Engineer: The target is a helix-turn-helix domain protein from Planctomycetota: MLSDHDIDRIADRIIEALGGRLSQSNEILDVHGAAELLGCSVPTIERRTRDGSIPSVRIGRLRRYRRADLLALNAKGGPCDA

The starting nanobody, numbered sequentially, is: EVQLVESGGGLVQPGGSLRLSCAASGVTSGNNLMGWFRQAPGKGREFVATHLILDGIVRTNYADSVKGRFTISRDNAGNSVYLQMNSLRAEDTAVYYCLFARITLGPDLELDTYWGQGTQVTVSS

In silico complex, binder last:
């Protein structure tokens, strides 16, 4: 089911989404910032978020994206593809 | 309705100790996180310590700046969380906020978050 690694990863995502670390290596972006970083439209980011291709944390109506997670997606052939 | 009430803040000299408490009401069991974040004047809210429950598995996490000095604990009922703060330093001065977050696992992580009013901790000579 959930491994120790999965649990630790989930903890990190929650902590960063709620206030983040003081480290600047993990900037947190909204959907507009994610779209700008990846070079996709906002609707594309929203689609890729809903299908699980782009990791995010949703707090009510707000979605938060970690810059490091988005950059890792670019290294693997960009998430903007339909 | 979830309500969180913090207590235990105050004025203390460097090297001193304080214990923060947070009592939650209206919370449900299941996947959740309780913990402490702090905010110094003119700065963003900063992670301090968290107590995560996922599928019955418990994890605690600490900010590097507080490891070895702060200890988070939670009562057996899970409705209260505590922060034991030892060896306090001036840079620990902040408003400390209790957090409860209900967690729904899915393609994205969905959080239903509730924050306390905050309790002031001041570390000064």
């Amino acid at each position: 089911m959930l491994s120790d690694h999965d649990i630790d990863r989930i903890a990190d995502r929650i902590i960063e989404a709620l206030g983040g670390r003081l480290s600047q290596s993990n900037e947190i972006l909204d959907v507009h910032g994610a779209a700008e970083l990846l070079g996709c439209s906002v609707p594309t980011i929203e689609r890729r978020t809903r299908d699980g291709s782009i990791p995010s944390v949703r707090i009510g109506r707000l979605r938060r994206y970690r810059r490091a997670d988005l950059l890792a997606l670019n290294a693997k052939g960009g998430p903007c593809d339909a | 309705e979830v309500q969180l009430v913090e207590s235990g803040g105050g004025l203390v000299q460097p090297g001193g100790s304080l214990r923060l408490s947070c009592a939650a009401s209206g919370v449900t069991s299941g996947n959740n996180l309780m913990g402490w974040f702090r905010q110094a004047p003119g700065k963003g809210r900063e992670f301090v310590a968290t107590h995560l429950i996922l599928d019955g598995i418990v994890r605690t996490n600490y900010a590097d700046s507080v490891k070895g000095r702060f200890t988070i604990s939670r009562d057996n009922a899970g409705n209260s969380v505590y922060l034991q703060m030892n060896s306090l330093r001036a840079e620990d001065t902040a408003v400390y906020y209790c957090l409860f977050a209900r967690i729904t696992l899915g393609p994205d992580l969905e959080l239903d978050t509730y924050w306390g009013q905050g309790t002031q901790v001041t570390v000064s000579s």

All structures and outcomes here are a model's predictions, plausible but unconfirmed by measurement.

The first trial is I57->V/T113->V. Binder I57 packs on target I7, and T113 grazes target L18 and I59. What happens?

Analyst: Predicted binding is about the same. V57 keeps the contact and V113 packs on L18 and I59, but binder L99 loses target L18, perhaps cancelling any gain. The starting design stays the template.

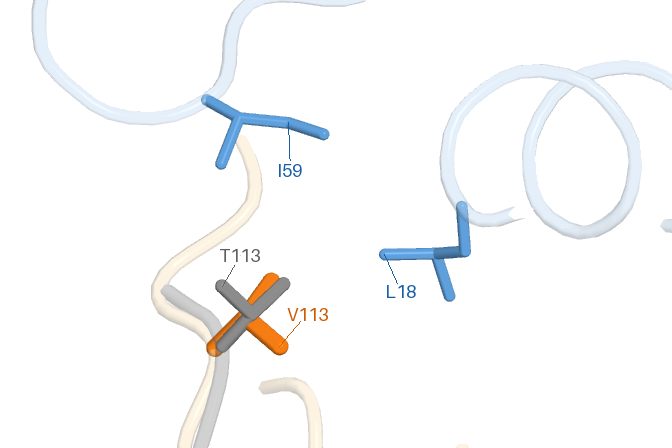
T113->V by target L18 and I59, with the old side chain gray, the new orange and the target blue. Throughout, dashed lines are the polar contacts of just the one model drawn; only those that persist from model to model count as bonds in the text.

Engineer: What about P107->G/D108->G in CDR3? P107 skims target T49, R50 and G52; D108 packs on target S56 and forms a salt bridge with R63.

Analyst: Binding is predicted to hold steady, and the template stays. G108 loses the salt bridge, which suggests that it contributes little here.

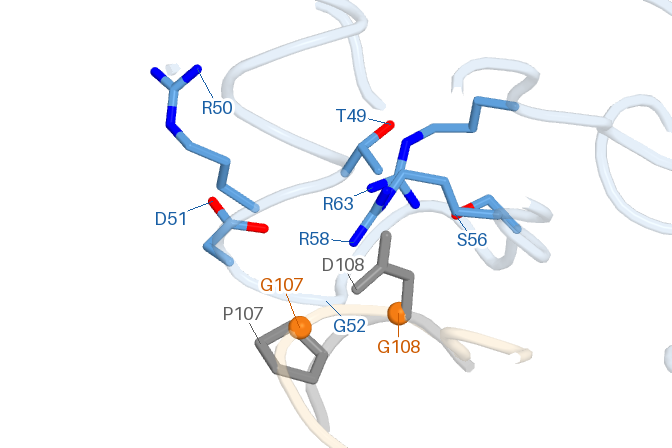
P107->G/D108->G near target T49, R50, S56 and R63.

Engineer: And L52->R/I57->M in CDR2, where the old residues rest on target A11 and I7, respectively?

Analyst: This is expected to be a far weaker binder, with no reliable pose. Arginine may be too long and charged for that nonpolar helix face, though methionine could share the blame.

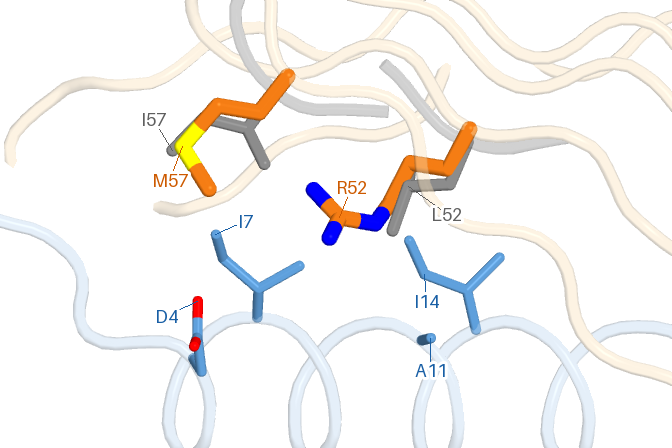
L52->R/I57->M laid onto the template's pose, near target I7 and A11.

Engineer: How does L52->Q/I57->F fare at those same contacts?

Analyst: It is predicted to bind worse. Q52 packs on A11 and hydrogen-bonds to the target backbone at I7 and A11, while F57 stays on I7. Those bonds may not repay the cost of burying a polar group.

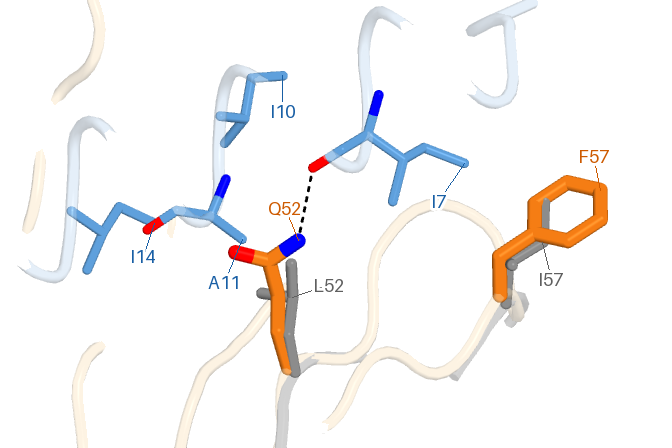
L52->Q/I57->F beside target I7 and A11.

Engineer: Next is T50->H/D108->E. Binder T50 hardly reaches target I15, and D108 meets target S56 and R63.

Analyst: The pair is predicted to improve binding and becomes the template. H50 packs on I15, while E108 packs on target T49 and bridges both R58 and R63. Binder R59 and N61 lose packing on target I7 and I15. Longer reach may help at either mutated position.

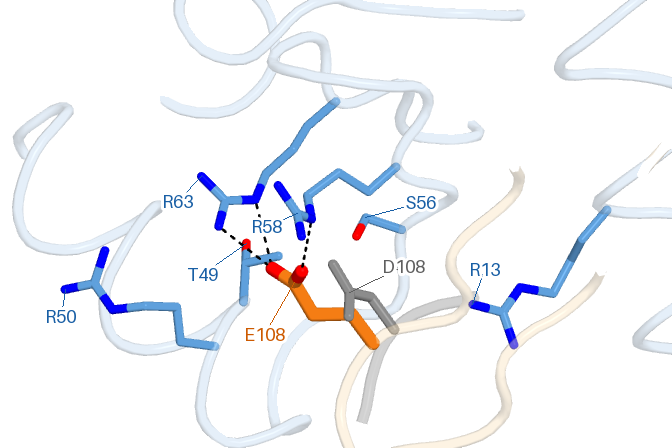
D108->E among target T49, R58 and R63.

Engineer: What of L33->R/E110->Q? L33, in CDR1, now only brushes target I14; E110 packs and forms a salt bridge with target R58.

Analyst: It is predicted to bind much more weakly and has no dependable pose. Placing a charge beside I14, or removing one beside R58, could be responsible.

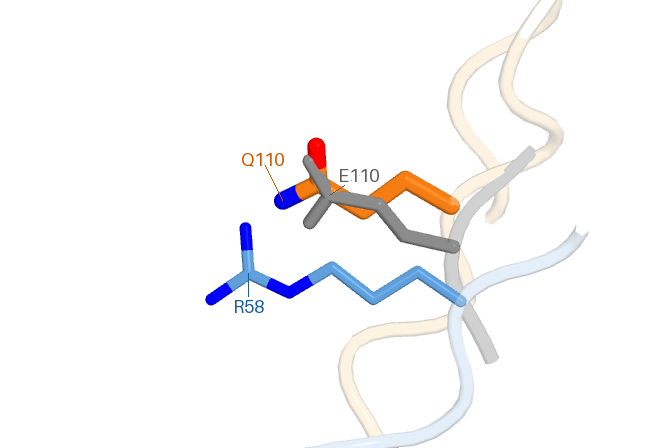
E110->Q beside target R58.

Engineer: And P107->K/E110->Y? P107 now packs on target D51, and E110 pairs with R58.

Analyst: Little change in binding is predicted, so neither is kept. K107 packs on D51 and Y110 on R58. The salt bridge seems dispensable here, which casts suspicion on R33 in the previous trial.

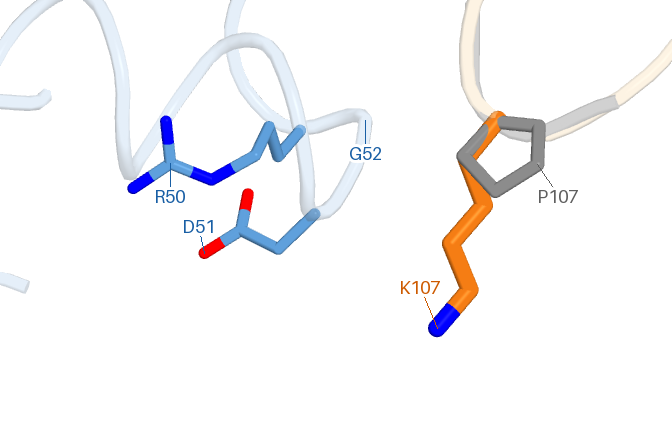
P107->K near target R50, D51 and G52.

Engineer: Take P107->D/T113->M, with P107 on target D51 and T113 just reaching target L18 and I59.

Analyst: That is predicted to impair binding severely, leaving no trustworthy pose. Aspartate might be repelled by D51, or methionine might crowd its neighbors.

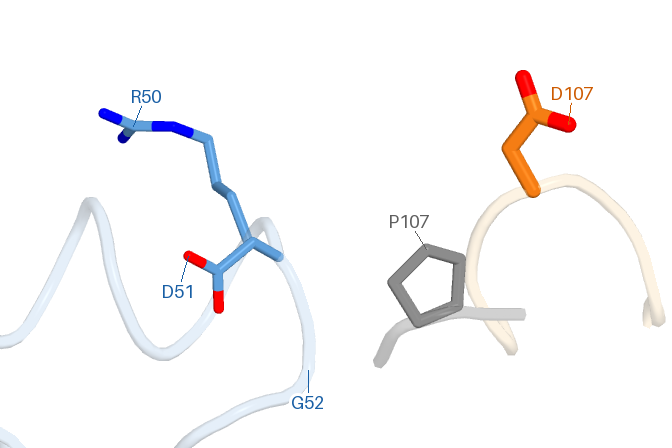
P107->D laid onto the template's pose, near target R50, D51 and G52.

Engineer: What does R59->I/L99->G do? Binder R59 forms salt bridges with target D4 and D8, and L99 lightly touches target L18.

Analyst: Far weaker binding is expected, and the pose is uncertain. Isoleucine cannot pair with those acids, and glycine may loosen the base of CDR3.

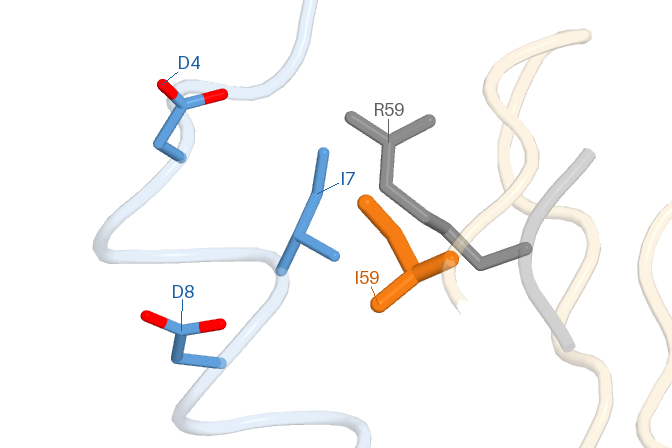
R59->I by target D4, I7 and D8.

Engineer: Consider L54->F/L111->E. L54 packs on target L2, I7 and I10. L111 packs on target I14, L18, V57 and I59, with a backbone hydrogen bond to R58.

Analyst: It is predicted to bind far worse, without a credible pose. Burying glutamate in that hydrophobic pocket is the likeliest cause, though F54 may contribute.

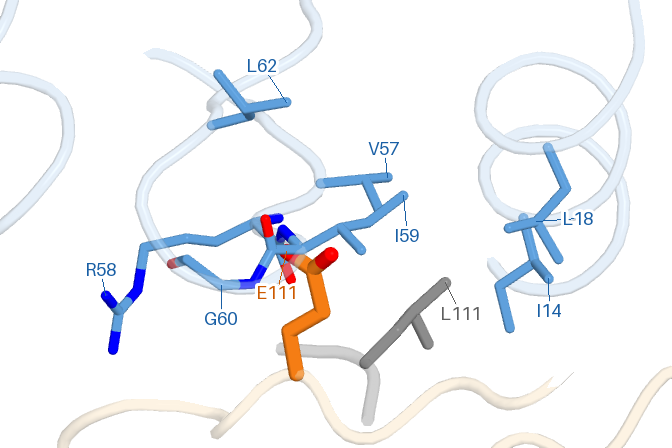
L111->E laid onto the template's pose, among target I14, L18, V57 and I59.

Engineer: How about L52->I/P107->Y, where the old residues contact target A11 and D51?

Analyst: This is predicted to bind more tightly and is the new template. I52 stays on A11, while Y107 packs on target T49 and R50 and hydrogen-bonds to R63. Binder R59 also gains packing on target D4 and I7, though E108 leaves T49. Tyrosine's ring and hydroxyl plausibly suit this polar patch, but I52 may help too.

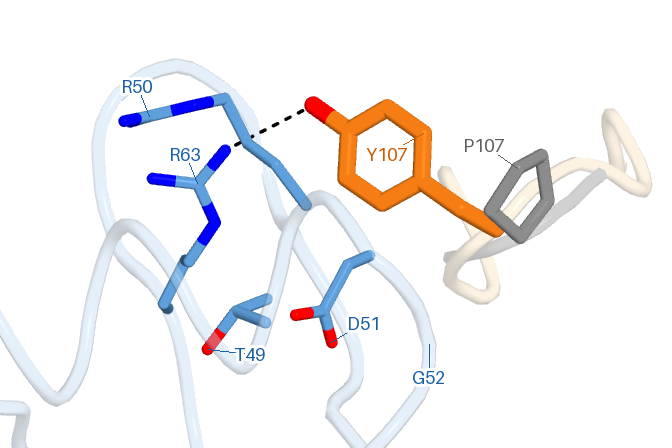
P107->Y among target T49, R50 and R63.

Engineer: Next, L54->F/L109->Y. L54 covers target L2, I7 and I10. L109 packs on target I10, R13 and V57, and bonds backbone to backbone with S56 and R58.

Analyst: The variant is expected to be a weaker binder. F54 keeps leucine's partners, and Y109 keeps the backbone bonds but packs only on I10. Its ring may fit poorly between the target's helix and strand.

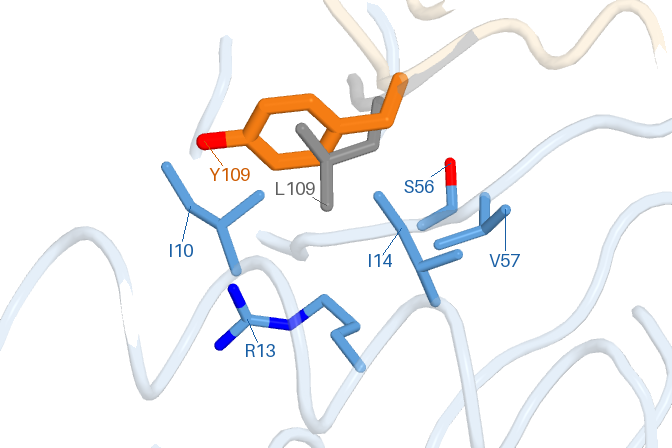
L109->Y near target I10, R13 and V57.

Engineer: And Y107->R/E108->D? Y107 contacts target T49, R50 and R63. E108 hydrogen-bonds to target S56 and bridges R58 and R63, packing against each.

Analyst: Binding is predicted to worsen. R107 only hydrogen-bonds to the backbone of R50, and the shorter D108 keeps its bonds to S56 and R63 but loses R58. Lost packing at both positions probably matters.

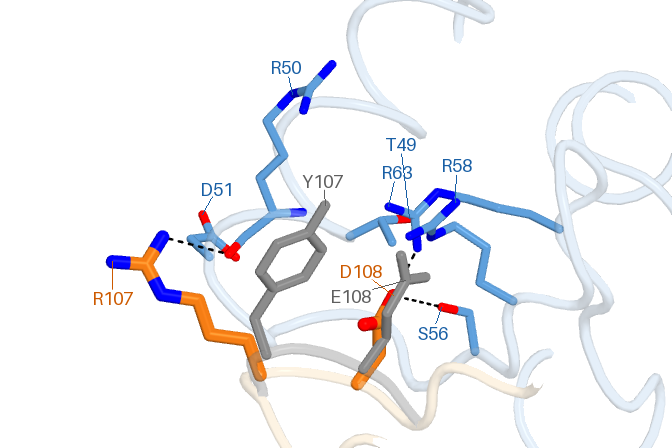
Y107->R/E108->D near target R50, S56, R58 and R63.

Engineer: What about L109->T/L111->I? L109 lies on target I10, R13 and V57, and L111 on target I14, V57 and I59.

Analyst: Predicted binding is essentially unchanged, so the template stands. T109 packs on target I14 and V57, I111 adds L18, and the backbone bonds persist. Compact branched residues seem acceptable on this strand.

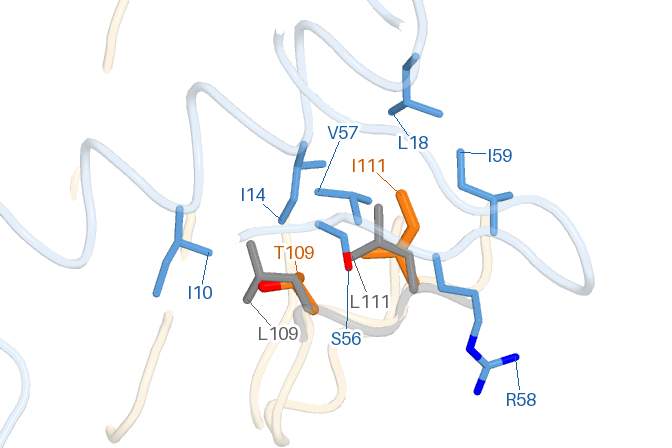
L109->T/L111->I against target I14, L18, V57 and I59.

Engineer: Suppose Y107->P/E108->D restores the starting residues, where the template engages target T49, R50, S56, R58 and R63?

Analyst: That is predicted to bind more weakly. P107 merely skims target R50 and G52, and D108 again misses R58. This supports tyrosine and glutamate as a pair without separating their roles.

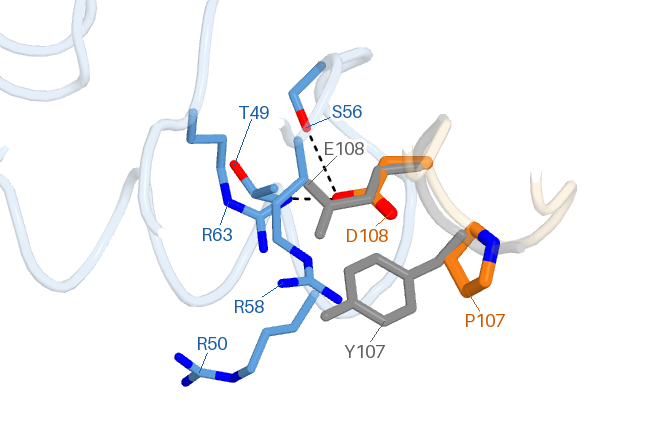
Y107->P/E108->D near target R50, R58 and R63.

Engineer: And R59->K/Y107->E? Binder R59 bridges target D4 and D8 and packs on I7; Y107 meets target T49, R50 and R63.

Analyst: It is expected to be a much weaker binder. K59 keeps D8 and I7 but loses D4, E107 scarcely touches R50, and binder E108 loses target S56. Both ends of the interface appear to loosen, despite lysine preserving the charge.

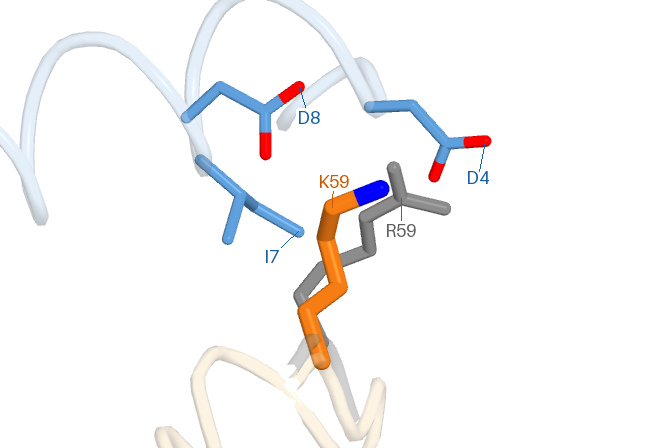
R59->K by target D4, I7 and D8.

Engineer: What happens with Y107->H/L109->F? Y107 sits by target T49, R50 and R63, and L109 by target I10, R13 and V57.

Analyst: These are predicted to impair binding greatly, and no pose is convincing. Histidine may fall short of R63, and a ring at 109 may again fit badly.

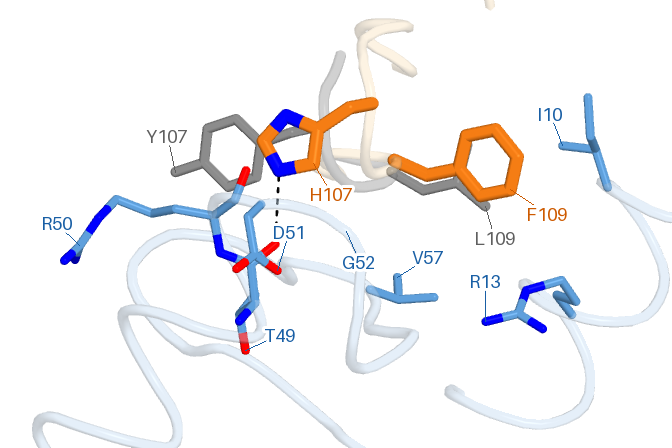
Y107->H/L109->F near target I10, R13, T49, R50 and V57.

Engineer: How does L54->I/L109->I fare? L54 touches target L2, I7 and I10, and L109 target I10, R13 and V57.

Analyst: It is predicted to bind better and becomes the template. I109 keeps its backbone bonds and packing and adds target I14. I54 retains only I7, while binder L105 picks up target I10. Isoleucine's preference for strands may help at 109, though neither mutation is tested alone.

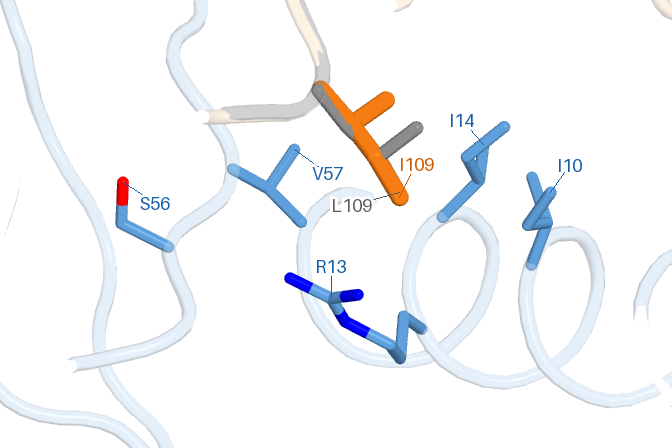
L109->I among target I10, R13, I14 and V57.

Engineer: And H50->N/E110->R? Binder H50 now packs on target A11, and E110 pairs with target R58.

Analyst: Much worse binding is predicted, with no reliable pose. R110 could repel R58, and asparagine may cover the helix poorly. The template stays.

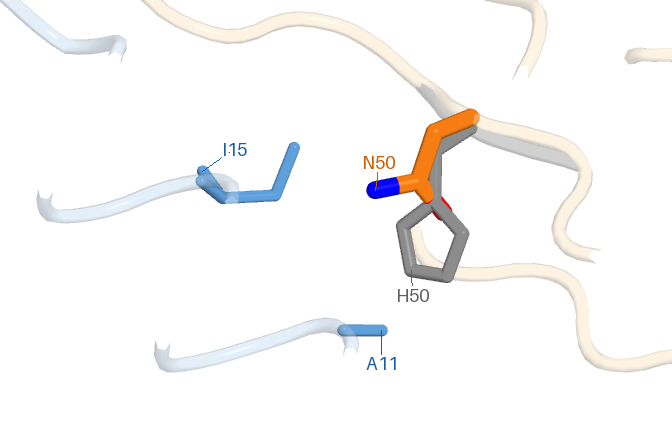
H50->N laid onto the template's pose, near target A11 and I15.

Engineer: Which design comes out best overall?

Analyst: The one carrying T50->H/L52->I/L54->I/P107->Y/D108->E/L109->I. It is predicted to bind far better than the start, with moderate confidence in its interface.

Its sequence is: EVQLVESGGGLVQPGGSLRLSCAASGVTSGNNLMGWFRQAPGKGREFVAHHIIIDGIVRTNYADSVKGRFTISRDNAGNSVYLQMNSLRAEDTAVYYCLFARITLGYEIELDTYWGQGTQVTVSS

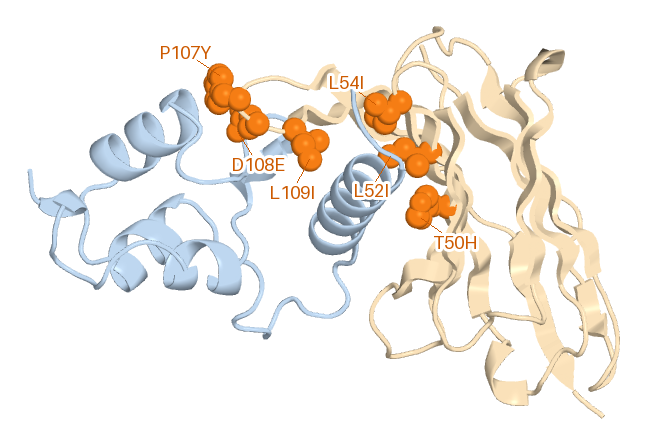
The whole final complex, with the target pale blue, the binder pale orange and mutated side chains as orange spheres.

Engineer: What does this target want from a binder?

Analyst: The predictions favor a CDR3 strand whose residues 109 and 111 bond to the target backbone at S56 and R58. Their side chains should be branched and nonpolar, to pack among target I10, I14, L18, V57 and I59. The target's helix favors nonpolar cover too: binder isoleucines 52, 54 and 57 around I7 and A11, assisted by H50, and framework F37 and F47 on I15.

At the edges, the predictions favor long side chains: binder R59 for target D4 and D8, Y107 for target T49, R50 and R63, and E108 for target R58 and R63.

They argue against charges at binder 33, 52 and 111, polar glutamine at 52, rings at 109, acids at 107, arginine at 110 and replacing R59. Since the mutations all come in pairs, each single-position preference remains an inference.